# Tuning a minibinder against a yeast cyclic-nucleotide phosphodiesterase

This site on Saccharomyces cerevisiae 2',3'-cyclic-nucleotide 3'-phosphodiesterase posed a problem of mixed chemistry. It consisted largely of loops, with aromatic side chains among acids, bases and exposed backbone, so a binder had to cover nonpolar surface without stranding polar groups. All structures and binding outcomes here were computed, not measured.

Target sequence: MAIALWYCPPQGSVAYETLQMLIFSFQTLFPDSPVFEPHVTVTSHLVCNSKDDVNKILTSCVAAIQSIRSHQTAKKGRKGQVSHAVAAPLVSFNGCSVGKQYFKKIVLECNKNKILYGVAQVMREMYVEIDPETRSSRAATWVHEEFHPHVSLLYSDIHPVSQASLRVVQQRIEDALDVQLVPREKRKGSGNADGSNEVQMRWDFDVSSSLSWNIPGTFKVVNCVGPVQEWEVLGRVDV

Starting 64-residue binder: MTKEEYKELAKELRKELKSDDKAMEAYHYINKFKMNAEEIIEFLKAYGMSSDEIKDILKAVLGR

Structure prediction before any mutation:
């Protein structure tokens, strides 16, 4: 992971406080687990060797989100009759899952958002895929096949999560997000292809949760080296 | 391992495993269990890596 790009809710916001309290709450259920701040990982393994690189990454995030939003506004092309209806939030949730992977033990699954996917693709192309002949195609393939935006609520080595703990996880998410969790059936014939081996339990929300954030929000460049508690924010920009 | 050695390890693991998720998981366990070179070799074989590939990683990371 080493250098990651995070998109965070604004500190002090309802989204930040709710997600942070869920993370603390699950840490009490799994006390060997670390505490971390709520975030979506936009992309990871960024080439970043200096403070200048951190600043370039953050500047590129701002430019990318502005350019993609401007392109979408121009594409709609309406003669000023578009009152800005509530734009879809960059981060919103449609379900959650519990799985085998340490960094994805409990996750909230994000709705697809074209702006977030566009930013992820641009940042992947610019800072992760270094071969100038293939970087554009590799970034596009990555965003379509591997980018699954999520908010982790727990990092843990425990597997399987006990049925009693699953009920507590379900209840705490339902209460915090004001939703009901509906078990999702695994897709037939795709058990291994979409990572379903890595998933112990998956739920859909009965309704879209109102917990979300858009702009404002914060991009962070994070040095994910060593234990989670030693991870370092190298820089940030509010958008 | 030192902080710089772990940083180099993370970079080499991503390069060889060609999967962000697999590289993150491998890195987590190597760090959690403070694996020595022999333990890293056996662990990374489970990811389908040859002994030569693993030794190249360890040489890049540890200078051996």
């Amino acid at each position: 992971m080493a250098i990651a790009l995070w998109y965070c809710p604004p500190q002090g916001s309802v989204a930040y406080e709710t997600l942070q309290m869920l993370i603390f709450s699950f840490q009490t259920l799994f006390p060997d687990s670390p505490v971390f701040e709520p975030h979506v990982t936009v992309t990871s393994h960024l080439v970043c060797n200096s403070k200048d690189d951190v600043n370039k990454i953050l500047t590129s995030c701002v430019a990318a989100i502005q350019s993609i939003r401007s392109h979408q506004t121009a594409k709609k092309g309406r003669k000023g009759q578009v009152s800005h209806a509530v734009a879809a939030p960059l981060v919103s949730f449609n379900g959650c899952s519990v799985g085998k992977q340490y960094f994805k033990k409990i996750v909230l699954e994000c709705n697809k958002n074209k702006i977030l996917y566009g930013v992820a693709q641009v940042m992947r192309e610019m800072y992760v895929e270094i071969d100038p002949e293939t970087r554009s195609s590799r970034a596009a393939t990555w965003v379509h096949e591997e980018f699954h935006p999520h908010v982790s609520l727990l990092y843990s080595d425990i597997h399987p999560v006990s049925q009693a703990s699953l009920r507590v996880v379900q209840q705490r998410i339902e209460d915090a997000l004001d939703v009901q969790l509906v078990p999702r059936e695994k897709r037939k014939g795709s058990g291994n292809a979409d990572g379903s081996n890595e998933v112990q339990m998956r739920w859909d929300f009965d309704v879209s949760s109102s917990l979300s954030w858009n702009i404002p929000g914060t991009f962070k460049v994070v040095n994910c080296v060593g234990p989670v508690q030693e991870w370092e924010v190298l820089g940030r920009v509010d958008v | 391992m030192t902080k710089e050695e772990y940083k180099e390890l993370a970079k080499e693991l991503r390069k060889e495993l060609k999967s962000d998720d697999k590289a993150m998981e491998a890195y987590h366990y190597i760090n959690k269990f403070k694996m020595n070179a022999e333990e890293i070799i056996e662990f990374l074989k489970a990811y389908g890596m040859s002994s030569d590939e693993i030794k190249d990683i360890l040489k890049a990371v540890l200078g051996r």

Target residues are labelled as such below, and all others belong to the binder. Helix 2 supplied most starting contacts: Met24 and His28 lay against target Phe103, while His28 and Lys32 engaged target Asp157. In the preceding loop, Asp20 paired with target Arg124. Each variant was built on and compared with the baseline, the best design so far.

## p.Tyr27Phe and p.Lys32Arg

This variant was annotated as strongly affinity-lowering in the prediction. On helix 2, Tyr27 had hydrogen-bonded to the backbone of target Gly226, and Lys32 had formed a salt bridge with target Asp157. Arginine kept the charge but phenylalanine lacked the hydroxyl, making position 27 the likelier culprit. The variant could not be placed reliably, however, and neither mutation was isolated or kept.

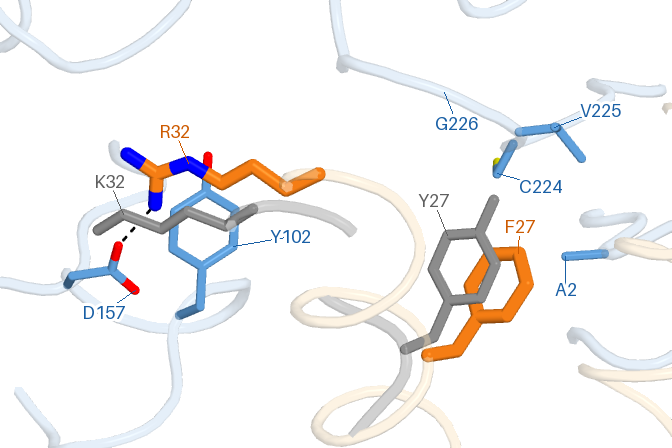
p.Tyr27Phe and p.Lys32Arg, with old side chains gray, new ones orange and target residues, including Asp157 and Gly226, blue. Only one of the repeated predictions is pictured each time, with dashes for its possible hydrogen bonds; only those that persist from model to model count as bonds in the text.

## p.Ala23Tyr and p.Lys32Asn

This pair was expected to improve binding greatly and became the baseline. On helix 2, Ala23 had only grazed target His45, whereas Tyr23 packed against it. Asn32 gave up the salt bridge to target Asp157, while Asn31 gained a hydrogen bond to the backbone of target Val225 and contact with target Pro227. Together, the new contacts may have outweighed the lost charge pair.

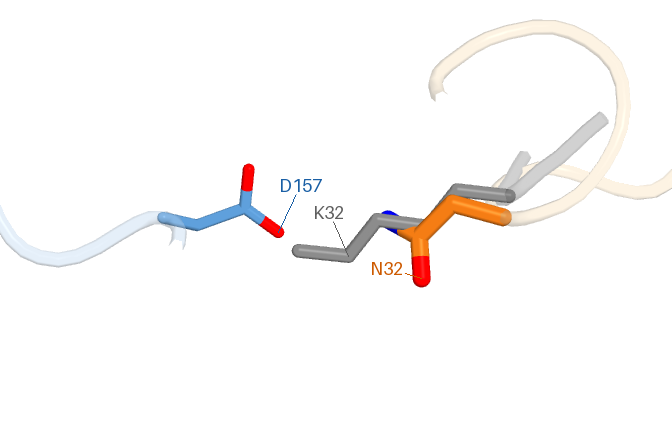
p.Lys32Asn beside target Asp157.

## p.Met24Ile, p.Glu25Asp and p.Tyr29Lys

Predicted affinity sank far below the baseline, which was retained. Met24 had nestled among target Phe103, Cys224 and Trp231, Glu25 had hydrogen-bonded to the backbone of target Tyr102 and Phe103, and Tyr29 had skimmed target Asp157. No dependable binding geometry emerged, so the contacts could not show which helix 2 mutation mattered.

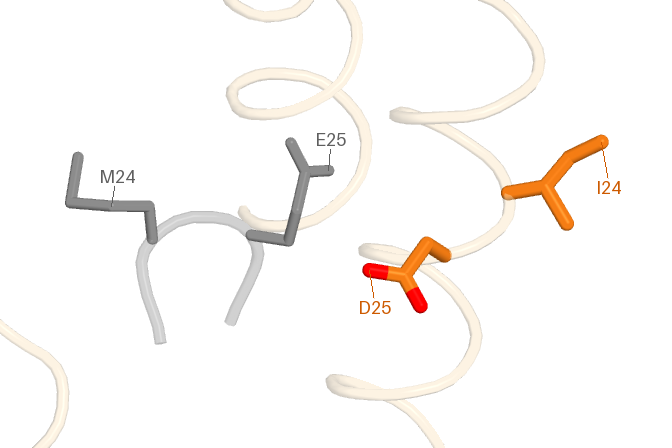
p.Glu25Asp and p.Met24Ile, with the old binder overlaid on the new pose and no target residue close enough to draw.

## p.Met24Ile, p.Asn32Lys, p.Met49Phe and p.Asp56Glu

In our computational screen, this variant was predicted to strengthen binding, and all four mutations were carried forward. Branched Ile24 held target Phe103 and Cys224 but lost target Trp231. Lys32 restored the salt bridge to target Asp157, a plausible but unisolated source of the gain. Loop residue Phe49, like the methionine before it, made no lasting contact, and Glu56 on helix 4 merely brushed target Met1.

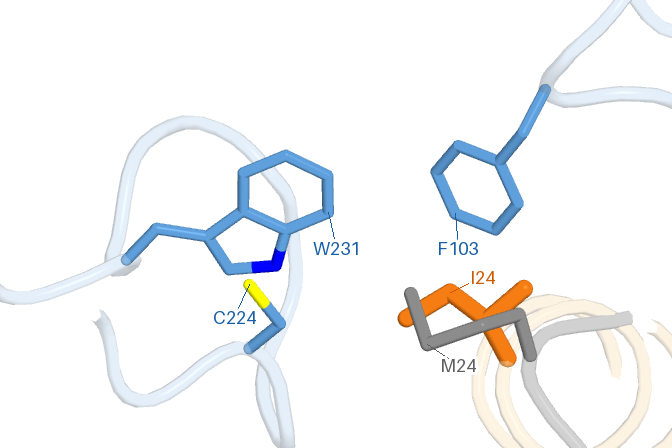
p.Met24Ile with target Phe103, Cys224 and Trp231.

## p.Glu16Arg and p.Tyr23Ala

This pair was a large predicted loss for binding and was discarded. The charge reversal on helix 1 traded Glu16's salt bridge with target Lys100 for one between Arg16 and target Glu198. Ala23 still met target His45, but the binder shifted and Asp21 lost its pairing with target Lys104. The new contacts apparently did not compensate for the rearrangement.

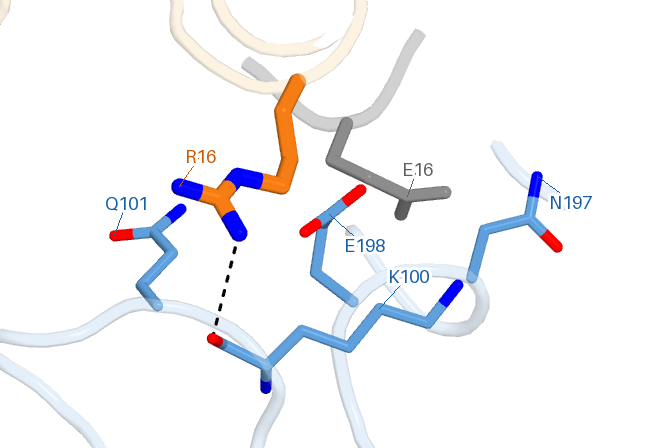
p.Glu16Arg with target Lys100, Gln101 and Glu198.

## p.Ile24Phe, p.Glu25Met and p.His28Asp

The prediction marked this variant as sharply affinity-lowering, and the baseline stood. His28 had contacted target Tyr102 and Phe103 and hydrogen-bonded to target Asp157, which an aspartate might instead repel. Met25 could not reproduce Glu25's hydrogen bonds, and Phe24 added bulk where isoleucine had met target Phe103. Without a trustworthy model of the complex, these explanations remained conjecture.

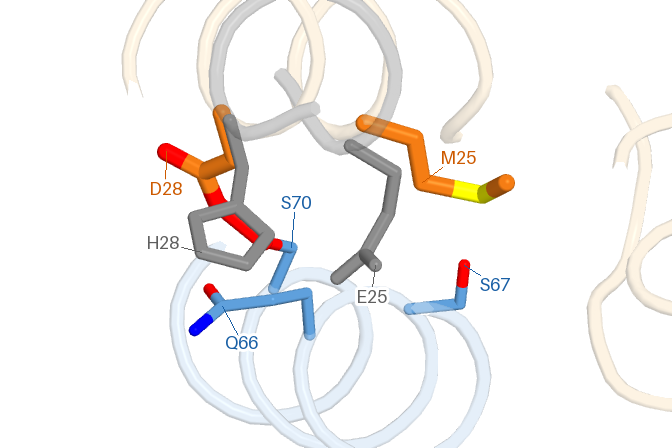
p.Glu25Met and p.His28Asp, with the old binder overlaid on the new pose near target Gln66, Ser67 and Ser70.

## p.Lys18Ser, p.Glu25Thr and p.Asn31Ser

This combination was expected to leave binding about the same and was not adopted. Thr25 and Ser31, both shorter than their predecessors, lost their hydrogen bonds to the target backbone, although Ser31 still met target Pro227. In the loop, Ser18 came just within reach of target Glu146. A new hydrogen bond from Tyr29 to target Asp157 perhaps offset the losses.

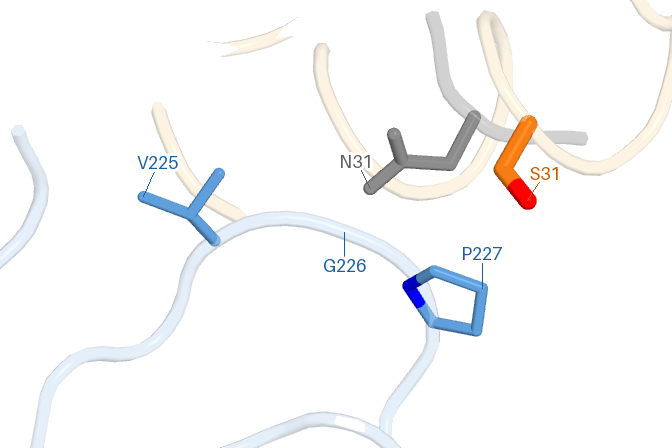
p.Asn31Ser with target Val225, Gly226 and Pro227.

## p.Arg14Lys, p.Glu16Arg, p.Tyr23Ala and p.Asn36Asp

Modelled affinity fell well below the baseline, so nothing was kept. Position 14 on helix 1 and loop position 36 had no persistent contacts before or after. Arg16 again paired with target Glu198, while position 23 moved from target His45 to target Met1 as the binder shifted. The repeat implicated the mutations at 16 and 23 without separating them.

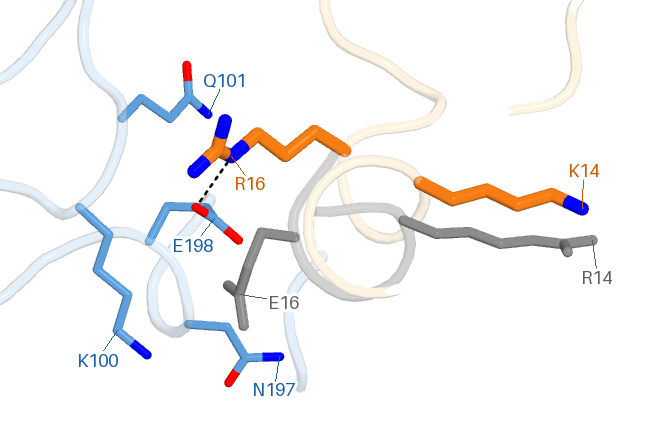
p.Glu16Arg and p.Arg14Lys with target Lys100, Gln101 and Glu198.

## p.Glu16Ala, p.His28Tyr and p.Asn31Ser

Our screen predicted much weaker binding, and the variant was dropped. Ala16 could not pair with target Lys100, and Ser31 lost Asn31's hydrogen bonds to the target backbone. Tyr28 kept histidine's aromatic neighbours and its hydrogen bond to target Asp157. The binder shifted, as it had whenever Glu16 was replaced, suggesting that this acid helped set its orientation.

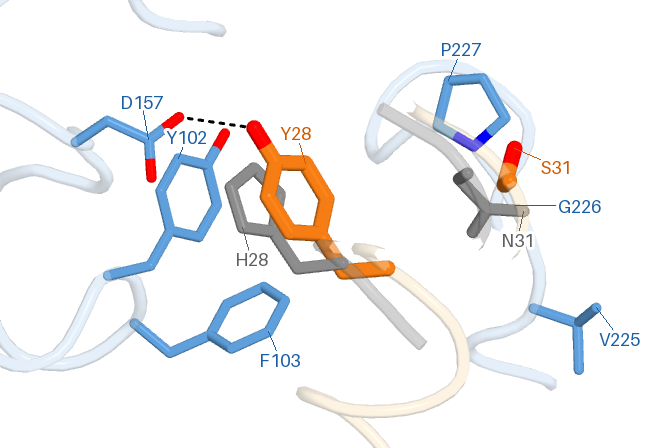
p.His28Tyr and p.Asn31Ser with target Tyr102, Phe103, Asp157 and Gly226.

## p.Tyr23Ile, p.Glu25Thr and p.Asn31Ser

This trio was a predicted gain for binding and became the baseline. Ile23 only grazed target His45, Thr25 skimmed target Phe103, and Ser31 retained just target Pro227. Elsewhere, Ile24 reached target Trp231, Tyr27 settled against target Gly226, and Asp20 regained a hydrogen bond to target Ser44.

Thr25 and Ser31 had been neutral alongside p.Lys18Ser, which pointed to Ile23, unless Ser18 had masked a benefit. Its own sparse contacts did not explain the gain, though it may have let its neighbours seat better.

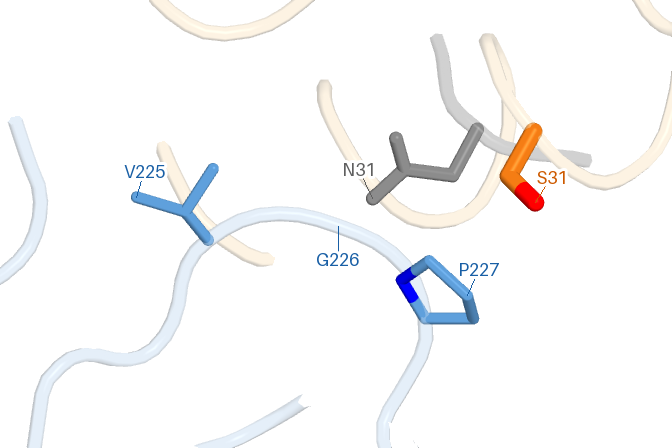
p.Asn31Ser beside target Val225, Gly226 and Pro227.

## p.Glu5Asp, p.Lys22Met, p.Glu42Val and p.Asp52Lys

This variant was computed to be strongly affinity-lowering and was set aside. Only Lys22, on helix 2, had consistently touched the target, and Met22 lost that contact with target His45. The recently gained packing by Ile24 and Tyr27 also disappeared. Position 22 was thus the leading suspect, although indirect effects from helices 1, 3 and 4 remained possible.

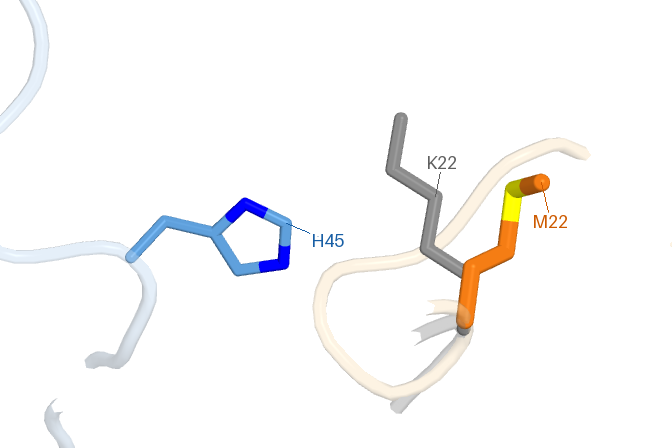
p.Lys22Met with target His45.

## p.Ala10Gly, p.Glu42Val and p.Asp52Lys

These mutations were expected to leave binding essentially alone, and the baseline stayed. None of the positions, on helices 1, 3 and 4, engaged the target. Asp20 lost its bonds to target Ser44 and Arg124, perhaps balanced by new contacts from Leu17 and Lys18. Tolerance of Val42 and Lys52 here suggested that Met22 or Asp5 had caused the preceding loss.

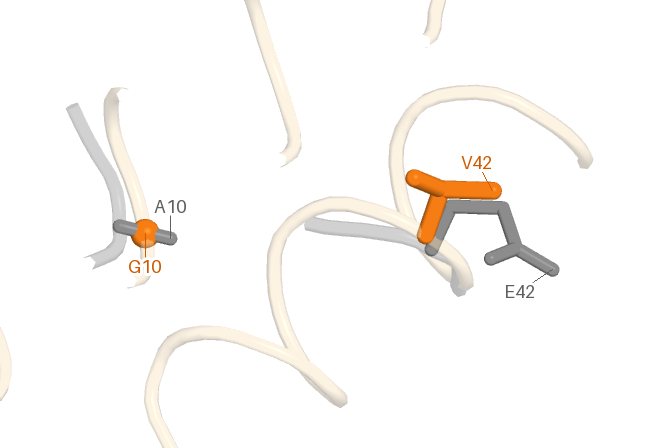
p.Ala10Gly and p.Glu42Val, with no target residue near enough to draw.

## p.Thr25Glu and p.His28Tyr

Predicted affinity dropped far below the baseline, and neither mutation was retained. Glu25 recovered a hydrogen bond to the backbone of target Tyr102. Tyr28 still hydrogen-bonded to target Asp157, but neither it nor Tyr29 packed there any longer. Because Glu25 had served in earlier baselines, the likelier problem was a ring too large for position 28.

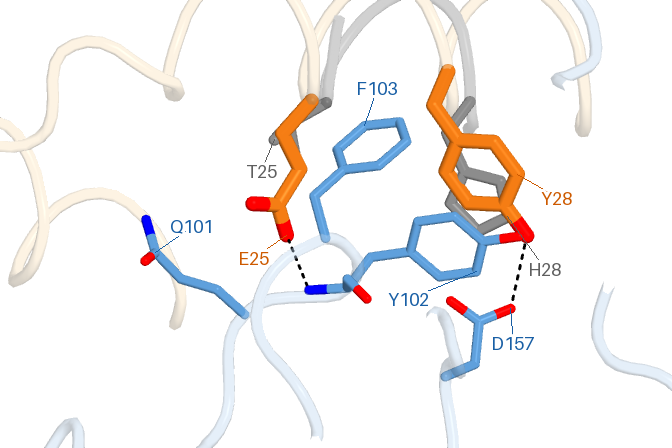
p.His28Tyr and p.Thr25Glu with target Gln101, Tyr102, Phe103 and Asp157.

## p.Asp20Ser, p.Lys22Asn, p.Ile24Trp and p.Glu56Ile

In our screen, this variant was predicted to weaken binding severely and was rejected. Ser20 lost aspartate's bonds to target Ser44, His45 and Arg124, Asn22 left target His45, and Ile56 made no stable contact. Trp24 kept isoleucine's partners and added target Ala4 and Ser44, but the binder shifted. Extra bulk and lost polar anchoring may both have contributed.

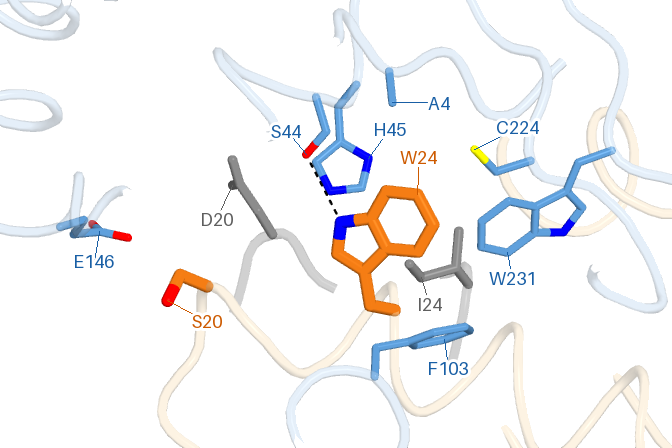
p.Ile24Trp and p.Asp20Ser with target Ser44, His45, Phe103 and Trp231.

## p.Glu38Asp, p.Glu42Val and p.Asp52Lys

This set was predicted to be binding-neutral and was not carried forward. These positions on helices 3 and 4 lacked lasting target contacts before and after, which probably explained their tolerance. Glu16 regained its salt bridge with target Lys100 without evident benefit.

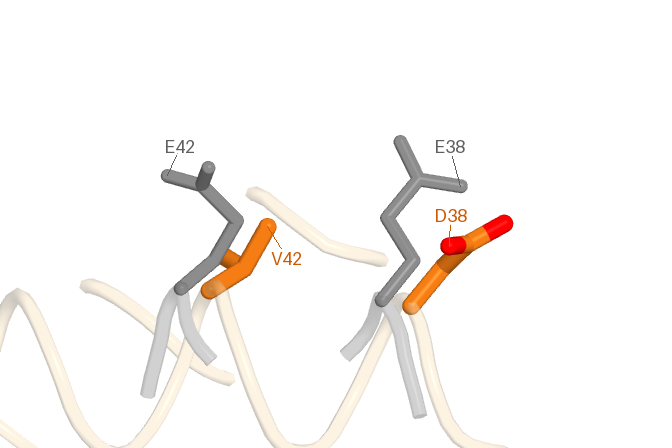
p.Glu38Asp and p.Glu42Val, with no target residue within drawing range.

## What the predictions favored

The best design carried p.Ala23Ile, p.Met24Ile, p.Glu25Thr, p.Asn31Ser, p.Met49Phe and p.Asp56Glu. Its interface was modelled with confidence, and its predicted binding far exceeded that of the start.

Final sequence: MTKEEYKELAKELRKELKSDDKIITAYHYISKFKMNAEEIIEFLKAYGFSSDEIKEILKAVLGR

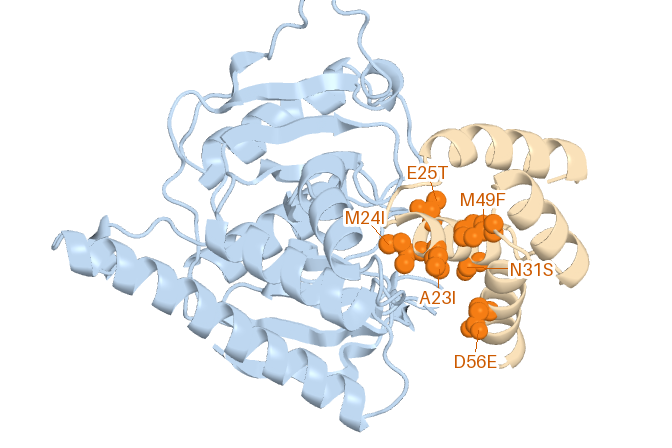
The final complex, with the target pale blue, the binder pale orange and side chains that differ from the start as orange spheres.

The predictions favored an interface centred on helix 2. A medium-sized hydrophobe at 24 suited target Phe103, Cys224 and Trp231, while Tyr27 offered a hydroxyl to the target backbone. His28, Tyr29 and Lys32 surrounded target Asp157 with hydrogen bonds and positive charge. Isoleucine at 23 worked in combination with small polar residues at 25 and 31. Around this centre, Asp20 paired with target Arg124, Lys22 lay against target His45, and the helix 1 acids Glu12 and Glu16 met target Lys100 and Gln101.

The predictions disfavored variants that replaced Glu16, Lys22 or His28, removed the Tyr27 hydroxyl, or put an aromatic ring at 24. Each of these changes came with other mutations, so the cautions rest on combinations, with the most consistent evidence at positions 16 and 28.